Designing a minibinder against a BON domain-containing protein

The target was a BON domain-containing protein from Burkholderiaceae, or possibly a single domain of it. The site comprised several strands, their adjoining loops and a long loop at the C-terminus.

Target sequence: MFNAFSNDDDVLNIQGDALTVSNGTTRVTLSGTLALTKDQRGLKAALALKQALDSIVSALQAQADLPQRIKDEPDAKPGSVDNPFN

The starting design was a 92-residue minibinder that met this site with two helices.

Starting sequence: SEKIEKGIEKFLGIMLIYANEDRKFSNKLSIVKKAYRELVDKKEAGEKVSEAEIKALGREIRSLAGALVYIQDHVMDLQESFIKFLEKELSQ

Backbone model:
């Protein structure tokens, strides 16, 4: 059972490597490409995704004084260049 | 025009930098995801596995996924700004 925002360690794999849900105390990341076909395999994947999204929504709705936006930066910051077209 | 040509050169140069960063982090993420899944599969099959190693791989996946989101956001901002630059220059 995926518990959104409860740790920095948990990973939910949906349909193998198709979609990865990576937990974090301030950020949950969903990454990959998931095709939900109209069959039992698609239903199973959809139910797993629904549980994860329900957990996310519940955690966010339960947060007192949820800010409009946070400053969110990665632990391992990639190389970047200032945008010259601002 | 010269201004447009120089803008294109800047855009493509920066896009190449982000493409290289994306490849680096994506390659590492793929390897770590595979290692994570293999340990979880072994654990679910009843094999004794290091819980500390599973958690460490999970944290690494979170870190790498965050880096890729950062790259994606910067590429999106650059693309949007470059399009607006072109629209301005071509309307003159």
């Amino acid at each position: 059972m995926f518990n959104a925002f409860s740790n920095d360690d948990d990973v939910l794999n949906i349909q193998g490597d198709a979609l990865t849900v990576s937990n974090g105390t301030t950020r949950v990341t969903l990454s990959g490409t998931l095709a939900l076909t109209k069959d039992q395999r698609g239903l199973k994947a959809a139910l797993a995704l629904k549980q994860a999204l329900d957990s996310i929504v519940s955690a966010l709705q339960a947060q007192a004084d949820l800010p409009q936006r946070i400053k969110d930066e990665p632990d391992a910051k990639p190389g970047s260049v200032d945008n010259p077209f601002n | 025009s010269e201004k447009i040509e120089k803008g294109i050169e800047k855009f493509l140069g920066i896009m190449l930098i982000y493409a290289n960063e994306d490849r680096k982090f994506s390659n590492k993420l793929s390897i770590v995801k595979k290692a994570y899944r293999e340990l979880v599969d072994k654990k679910e099959a009843g094999e004794k596995v290091s819980e500390a190693e599973i958690k460490a791989l999970g944290r690494e996946i979170r870190s790498l996924a965050g880096a890729l989101v950062y790259i994606q956001d910067h590429v999106m901002d650059l693309q949007e700004s470059f399009i607006k630059f072109l629209e301005k220059e071509l309307s003159q």

All structures and outcomes here were computed by a prediction model, not measured, and real binding may differ.

Trial 1. The substitution p.Phe11Trp, in the binder's first helix, left predicted binding about the same and was not kept. Both rings rested against target Phe85, so the larger indole found no new partner.

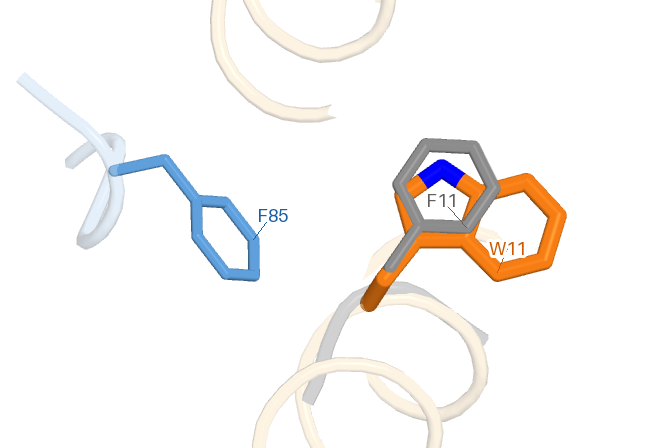
The substitution p.Phe11Trp beside target Phe85, with the old side chain in gray, the new one in orange and the target in blue. Throughout, dashed lines are the polar contacts of just the one model drawn; a bond that most other predictions lack is treated as absent in the text.

Trial 2. In the second helix, p.Val69Thr made little difference to predicted binding and was set aside. Valine had only grazed target Thr29, and the similarly sized, polar threonine made no lasting contact. Binder Glu21 also stopped packing against target Gly79, at no evident cost.

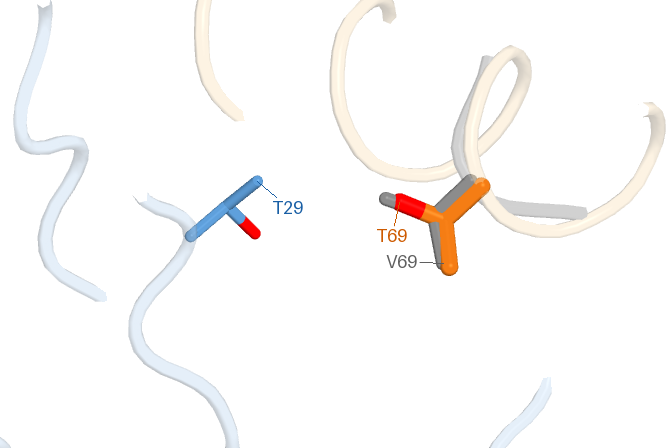
The substitution p.Val69Thr with target Thr29.

Trial 3. The first-helix substitution p.Glu21Arg was predicted to impair binding severely and was discarded. Glutamate had lain against target Gly79 and hydrogen-bonded to its backbone, whereas the variant could not be placed reliably. Arginine is longer, oppositely charged and a hydrogen-bond donor, so it probably could not fill that role.

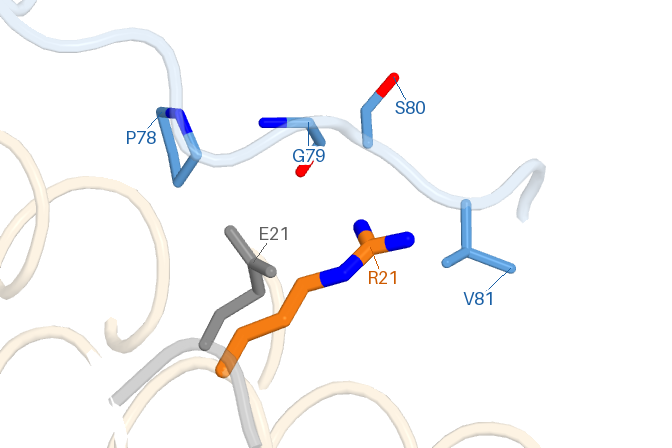
The substitution p.Glu21Arg with target Pro78, Gly79, Ser80 and Val81.

Trial 4. With p.Ile61Trp, in the second helix, predicted binding fell sharply, so isoleucine stayed. It had packed against target Val11. The variant gave no trustworthy pose, perhaps because the bulky indole did not fit against the strands.

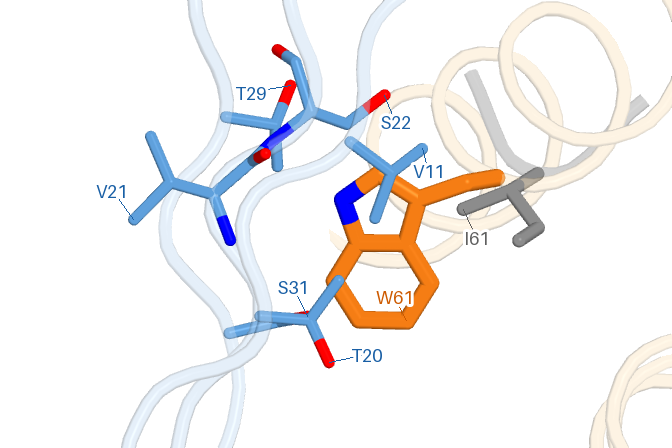
The p.Ile61Trp variant laid onto the earlier design's pose, with target residues including Val11, Thr20 and Ser22.

Trial 5. The substitution p.Lys33Tyr, in the first helix, was predicted to impair binding greatly and was dropped. Lysine had both leaned on target Thr20 and hydrogen-bonded to it. The variant's placement was uncertain, but a rigid ring may have been unable to copy that flexible reach.

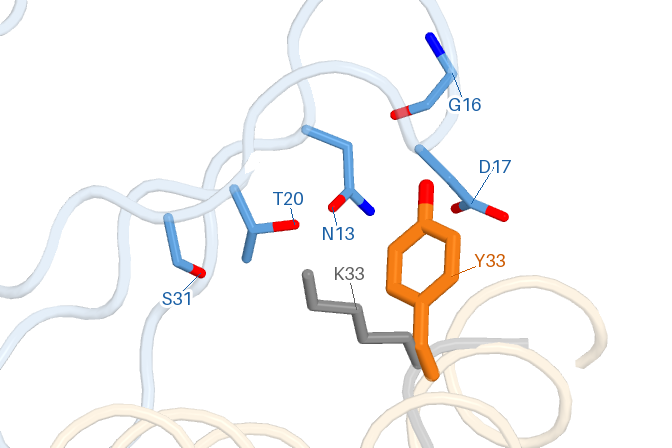
The p.Lys33Tyr variant laid onto the earlier design's pose, with target residues including Asn13, Asp17 and Thr20.

Trial 6. Back at binder position 11, p.Phe11Met had no clear effect on predicted binding and was not adopted. Methionine touched target Phe85, as phenylalanine and tryptophan had, suggesting that a sizeable hydrophobic side chain sufficed, aromatic or not.

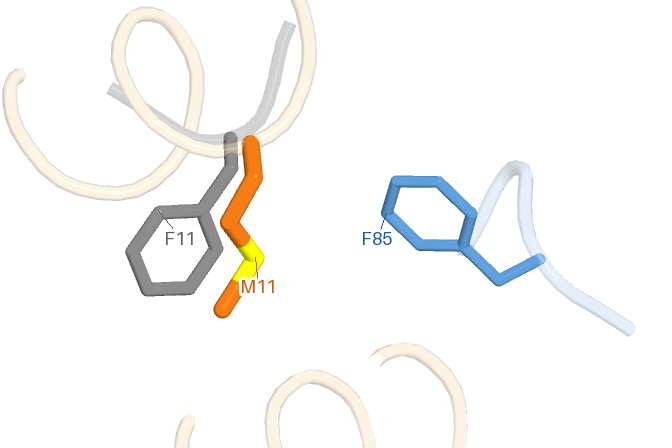
The substitution p.Phe11Met with target Phe85.

Trial 7. The substitution p.Glu21Gln was predicted to impair binding and was rejected. Glutamine lost the hold on target Gly79 and merely brushed Pro78. Binder Tyr18 also stopped packing against target Ser80, and binder Asp77 lost its backbone hydrogen bond to target Asn83. Since this near match in shape and the arginine both fared worse, the negatively charged carboxylate itself probably mattered.

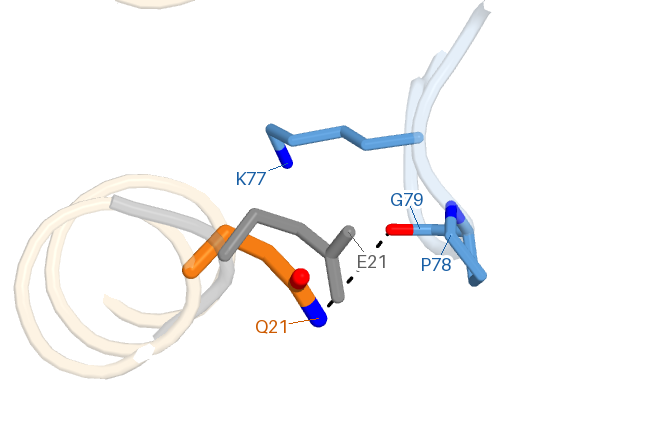
The substitution p.Glu21Gln with target Lys77, Pro78 and Gly79.

Trial 8. One helical turn along, p.Phe25Met weakened predicted binding, and phenylalanine was retained. Its ring had rested on target Pro78, while the methionine variant had no dependable pose. Aromatic rings stack well against proline, which a flexible chain may have failed to reproduce.

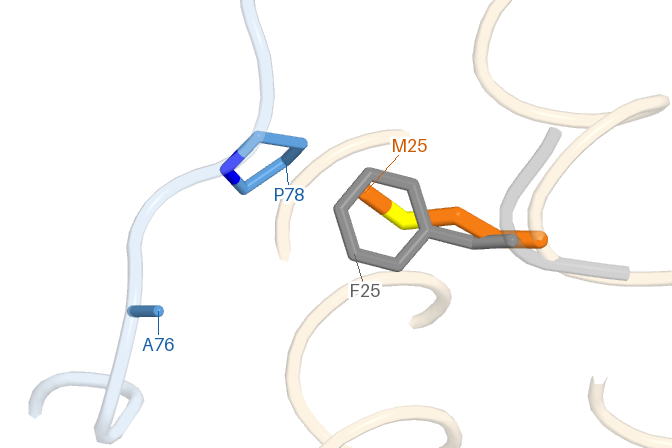
The substitution p.Phe25Met with target Ala76 and Pro78.

Trial 9. The second-helix substitution p.Gly66Phe was predicted to improve binding and gave the best design so far. Glycine had scarcely reached target Arg27 and Pro74, but phenylalanine packed against both, and against Asp72 and Glu73. Binder Phe25 also gained contact with target Ala76. The new ring probably filled vacant space between Arg27 and the target's long loop.

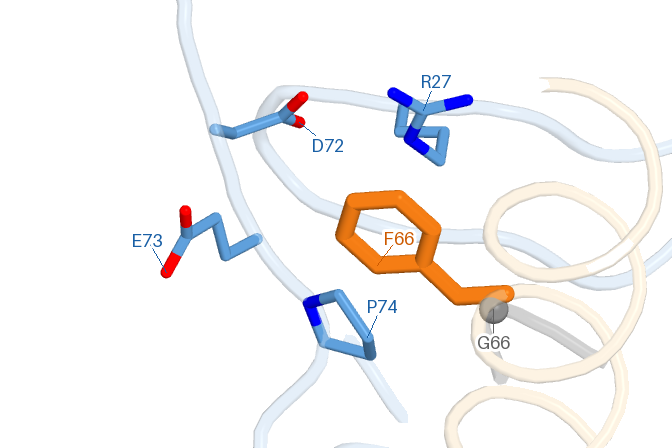
The substitution p.Gly66Phe with target Arg27, Asp72, Glu73 and Pro74.

Trial 10. In the first helix, p.Tyr36Arg was predicted to improve binding and was carried forward. Both residues packed against target Val11 and hydrogen-bonded to its backbone, so the contacts did not explain the gain. A positive charge may have suited this acidic stretch of the target.

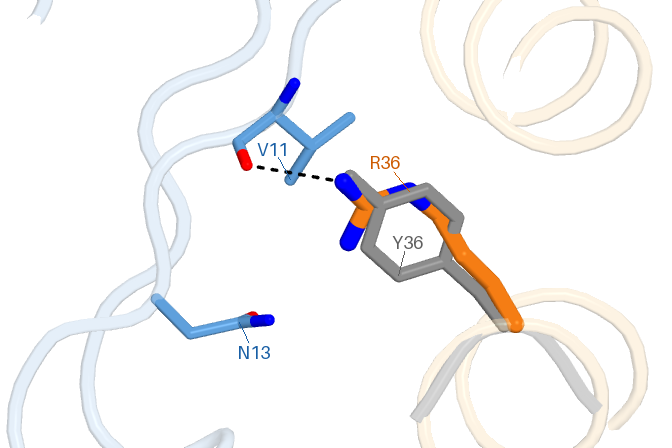
The substitution p.Tyr36Arg with target Val11 and Asn13.

Trial 11. Early in the first helix, p.Gly7Met left predicted binding level with the best design so far and was not kept. Methionine settled against target Phe85, which glycine had hardly touched, while binder Arg59 lost its packing against target Asp8. The two changes may have cancelled out.

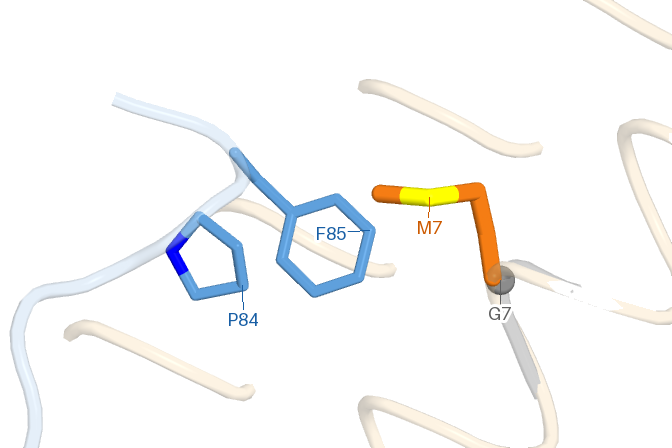
The substitution p.Gly7Met with target Pro84 and Phe85.

Trial 12. At the same position, p.Gly7Ser was predicted to be about neutral, and glycine remained. Like glycine, serine only skimmed target Phe85. Binder Lys10 gained contact with that ring, and binder Arg37 stopped packing against target Gly16. Position 7 seemed indifferent to the sizes tried.

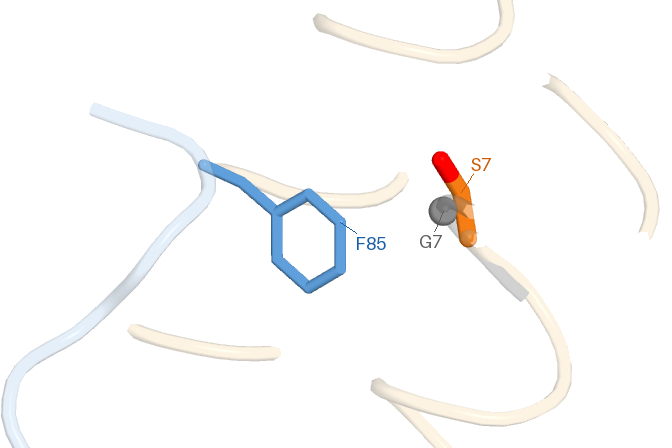
The substitution p.Gly7Ser with target Phe85.

Trial 13. Late in the binder's second helix, p.Phe85Val hardly altered predicted binding and was passed over. The smaller valine still met the target's own Phe85, which binder Lys10 now touched too. Other hydrophobic binder residues surrounded that target ring, possibly making a large side chain here dispensable.

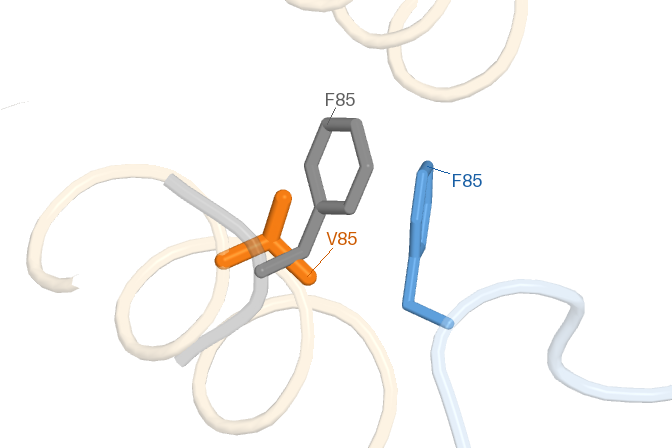
The binder substitution p.Phe85Val with target Phe85.

Trial 14. The substitution p.Gly58Lys, in the second helix, was predicted to impair binding severely and was discarded. Glycine had lightly touched target Asp8, Asp9, Val11 and Ser22. Lysine packed against Val11, and binder Arg62 against Ser22, but binder Arg36 lost its hydrogen bond to the Val11 backbone. Binder Arg37 and Arg59 also stopped packing against target Gly16 and Asp8, respectively. The long side chain probably crowded its neighbors.

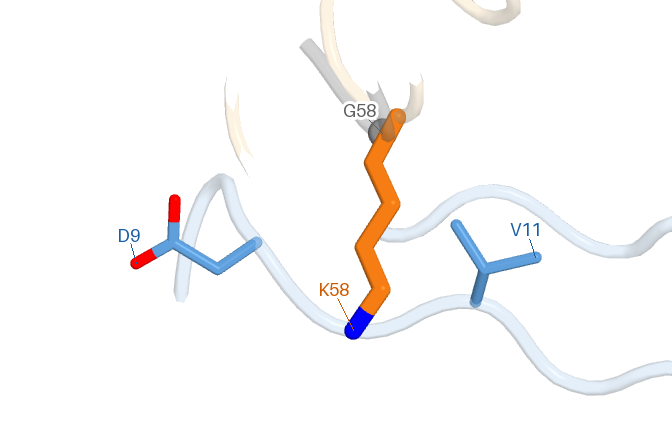
The substitution p.Gly58Lys with target Asp9 and Val11.

Trial 15. Further along that helix, p.Ala65Leu was predicted to improve binding and joined the best design so far. Alanine had contacted target Thr29, and leucine extended this to Ser31 on the same strand. The larger aliphatic group likely covered these short side chains more fully.

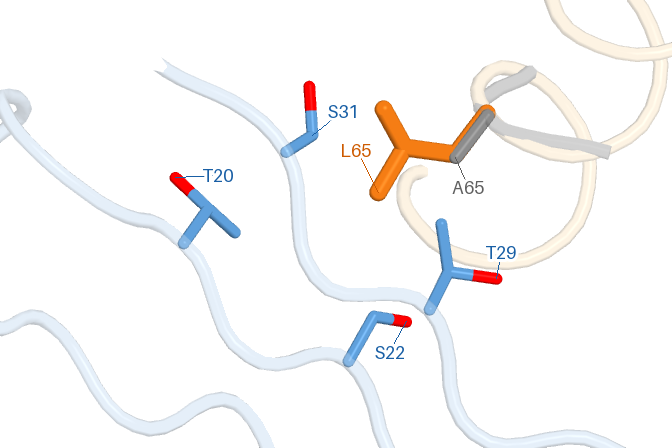
The substitution p.Ala65Leu with target Thr20, Ser22, Thr29 and Ser31.

Trial 16. With p.Tyr70Trp, in the second helix, predicted binding held steady, so tyrosine stayed. Both rings lay against target Pro74, Lys77 and Pro78. Tryptophan also reached target Ser80, and binder Glu21 regained packing against target Gly79, but these extra contacts brought no clear benefit.

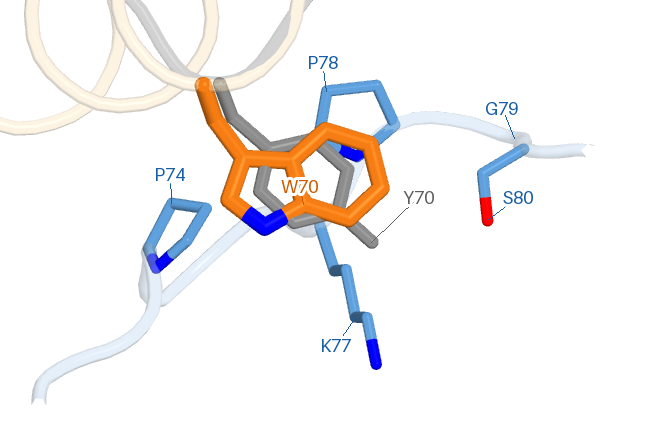
The substitution p.Tyr70Trp with target Pro74, Lys77, Pro78, Gly79 and Ser80.

Trial 17. The substitution p.Gly58Asn left predicted binding essentially unchanged and was not adopted. Going beyond glycine's faint contacts, asparagine packed against target Asp9 and Val11 and hydrogen-bonded to the Asp9 backbone. Binder Arg36 gained a hydrogen bond to target Asn13, and binder Glu21 and Phe25 added packing along the long loop. However, binder Lys33 and Ile61 stopped packing against target Thr20 and Val11, respectively, and binder Arg62 lost its salt bridge to target Asp75. Shorter than lysine and uncharged, asparagine apparently fitted by trading contacts.

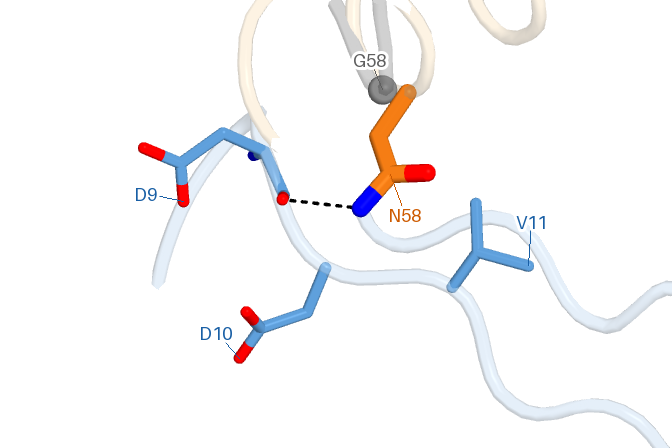
The substitution p.Gly58Asn with target Asp9, Asp10 and Val11.

Trial 18. In the first helix, p.Ile14Val was predicted neither to improve nor to impair binding appreciably, and isoleucine was retained. Valine preserved the contacts with target Val81 and Pro84, and binder Leu78 also reached Pro84. Isoleucine's extra carbon seemed to contribute little.

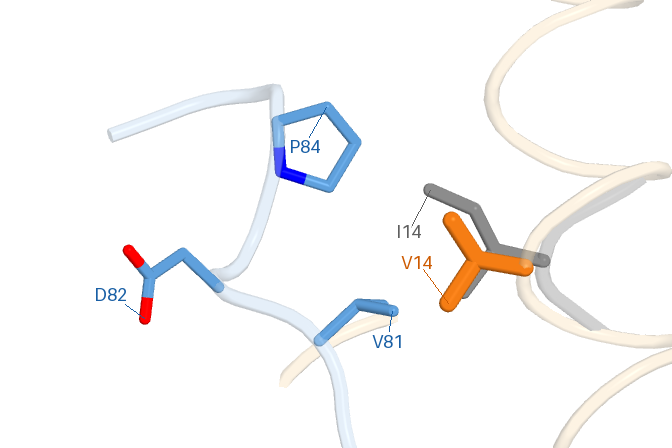
The substitution p.Ile14Val with target Val81, Asp82 and Pro84.

The best design overall came from trial 15 and carried p.Tyr36Arg, p.Ala65Leu and p.Gly66Phe. It was predicted to bind far better than the starting design, and its interface was modelled with confidence.

Final sequence: SEKIEKGIEKFLGIMLIYANEDRKFSNKLSIVKKARRELVDKKEAGEKVSEAEIKALGREIRSLLFALVYIQDHVMDLQESFIKFLEKELSQ

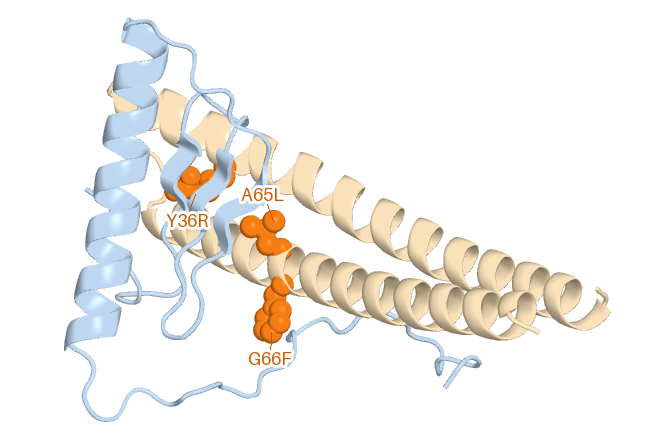
The final complex, with the target in pale blue, the binder in pale orange and the side chains that differ from the start as orange spheres.

Along the target's long loop, the predictions favored aromatic rings at binder positions 25, 66 and 70, facing target Pro74 and Pro78, and a glutamate at binder position 21 to engage the backbone of target Gly79. Across the strands, they favored a binder with Lys33 against target Thr20, Arg36 and Ile61 against target Val11, and Leu65 over target Thr29 and Ser31. Binder Arg37, Arg59 and Arg62 formed salt bridges with target aspartates, although no trial replaced them. Around target Val81, Pro84 and Phe85, binder positions 11, 14 and 85 accepted each hydrophobic alternative tried.

The predictions disfavored removing the binder's carboxylate at position 21 or its ring at 25, and introducing bulky aromatics at 33 or 61 or a long lysine at 58. Added bulk helped at positions 65 and 66, where small residues grew to reach more of the target without costing contacts elsewhere.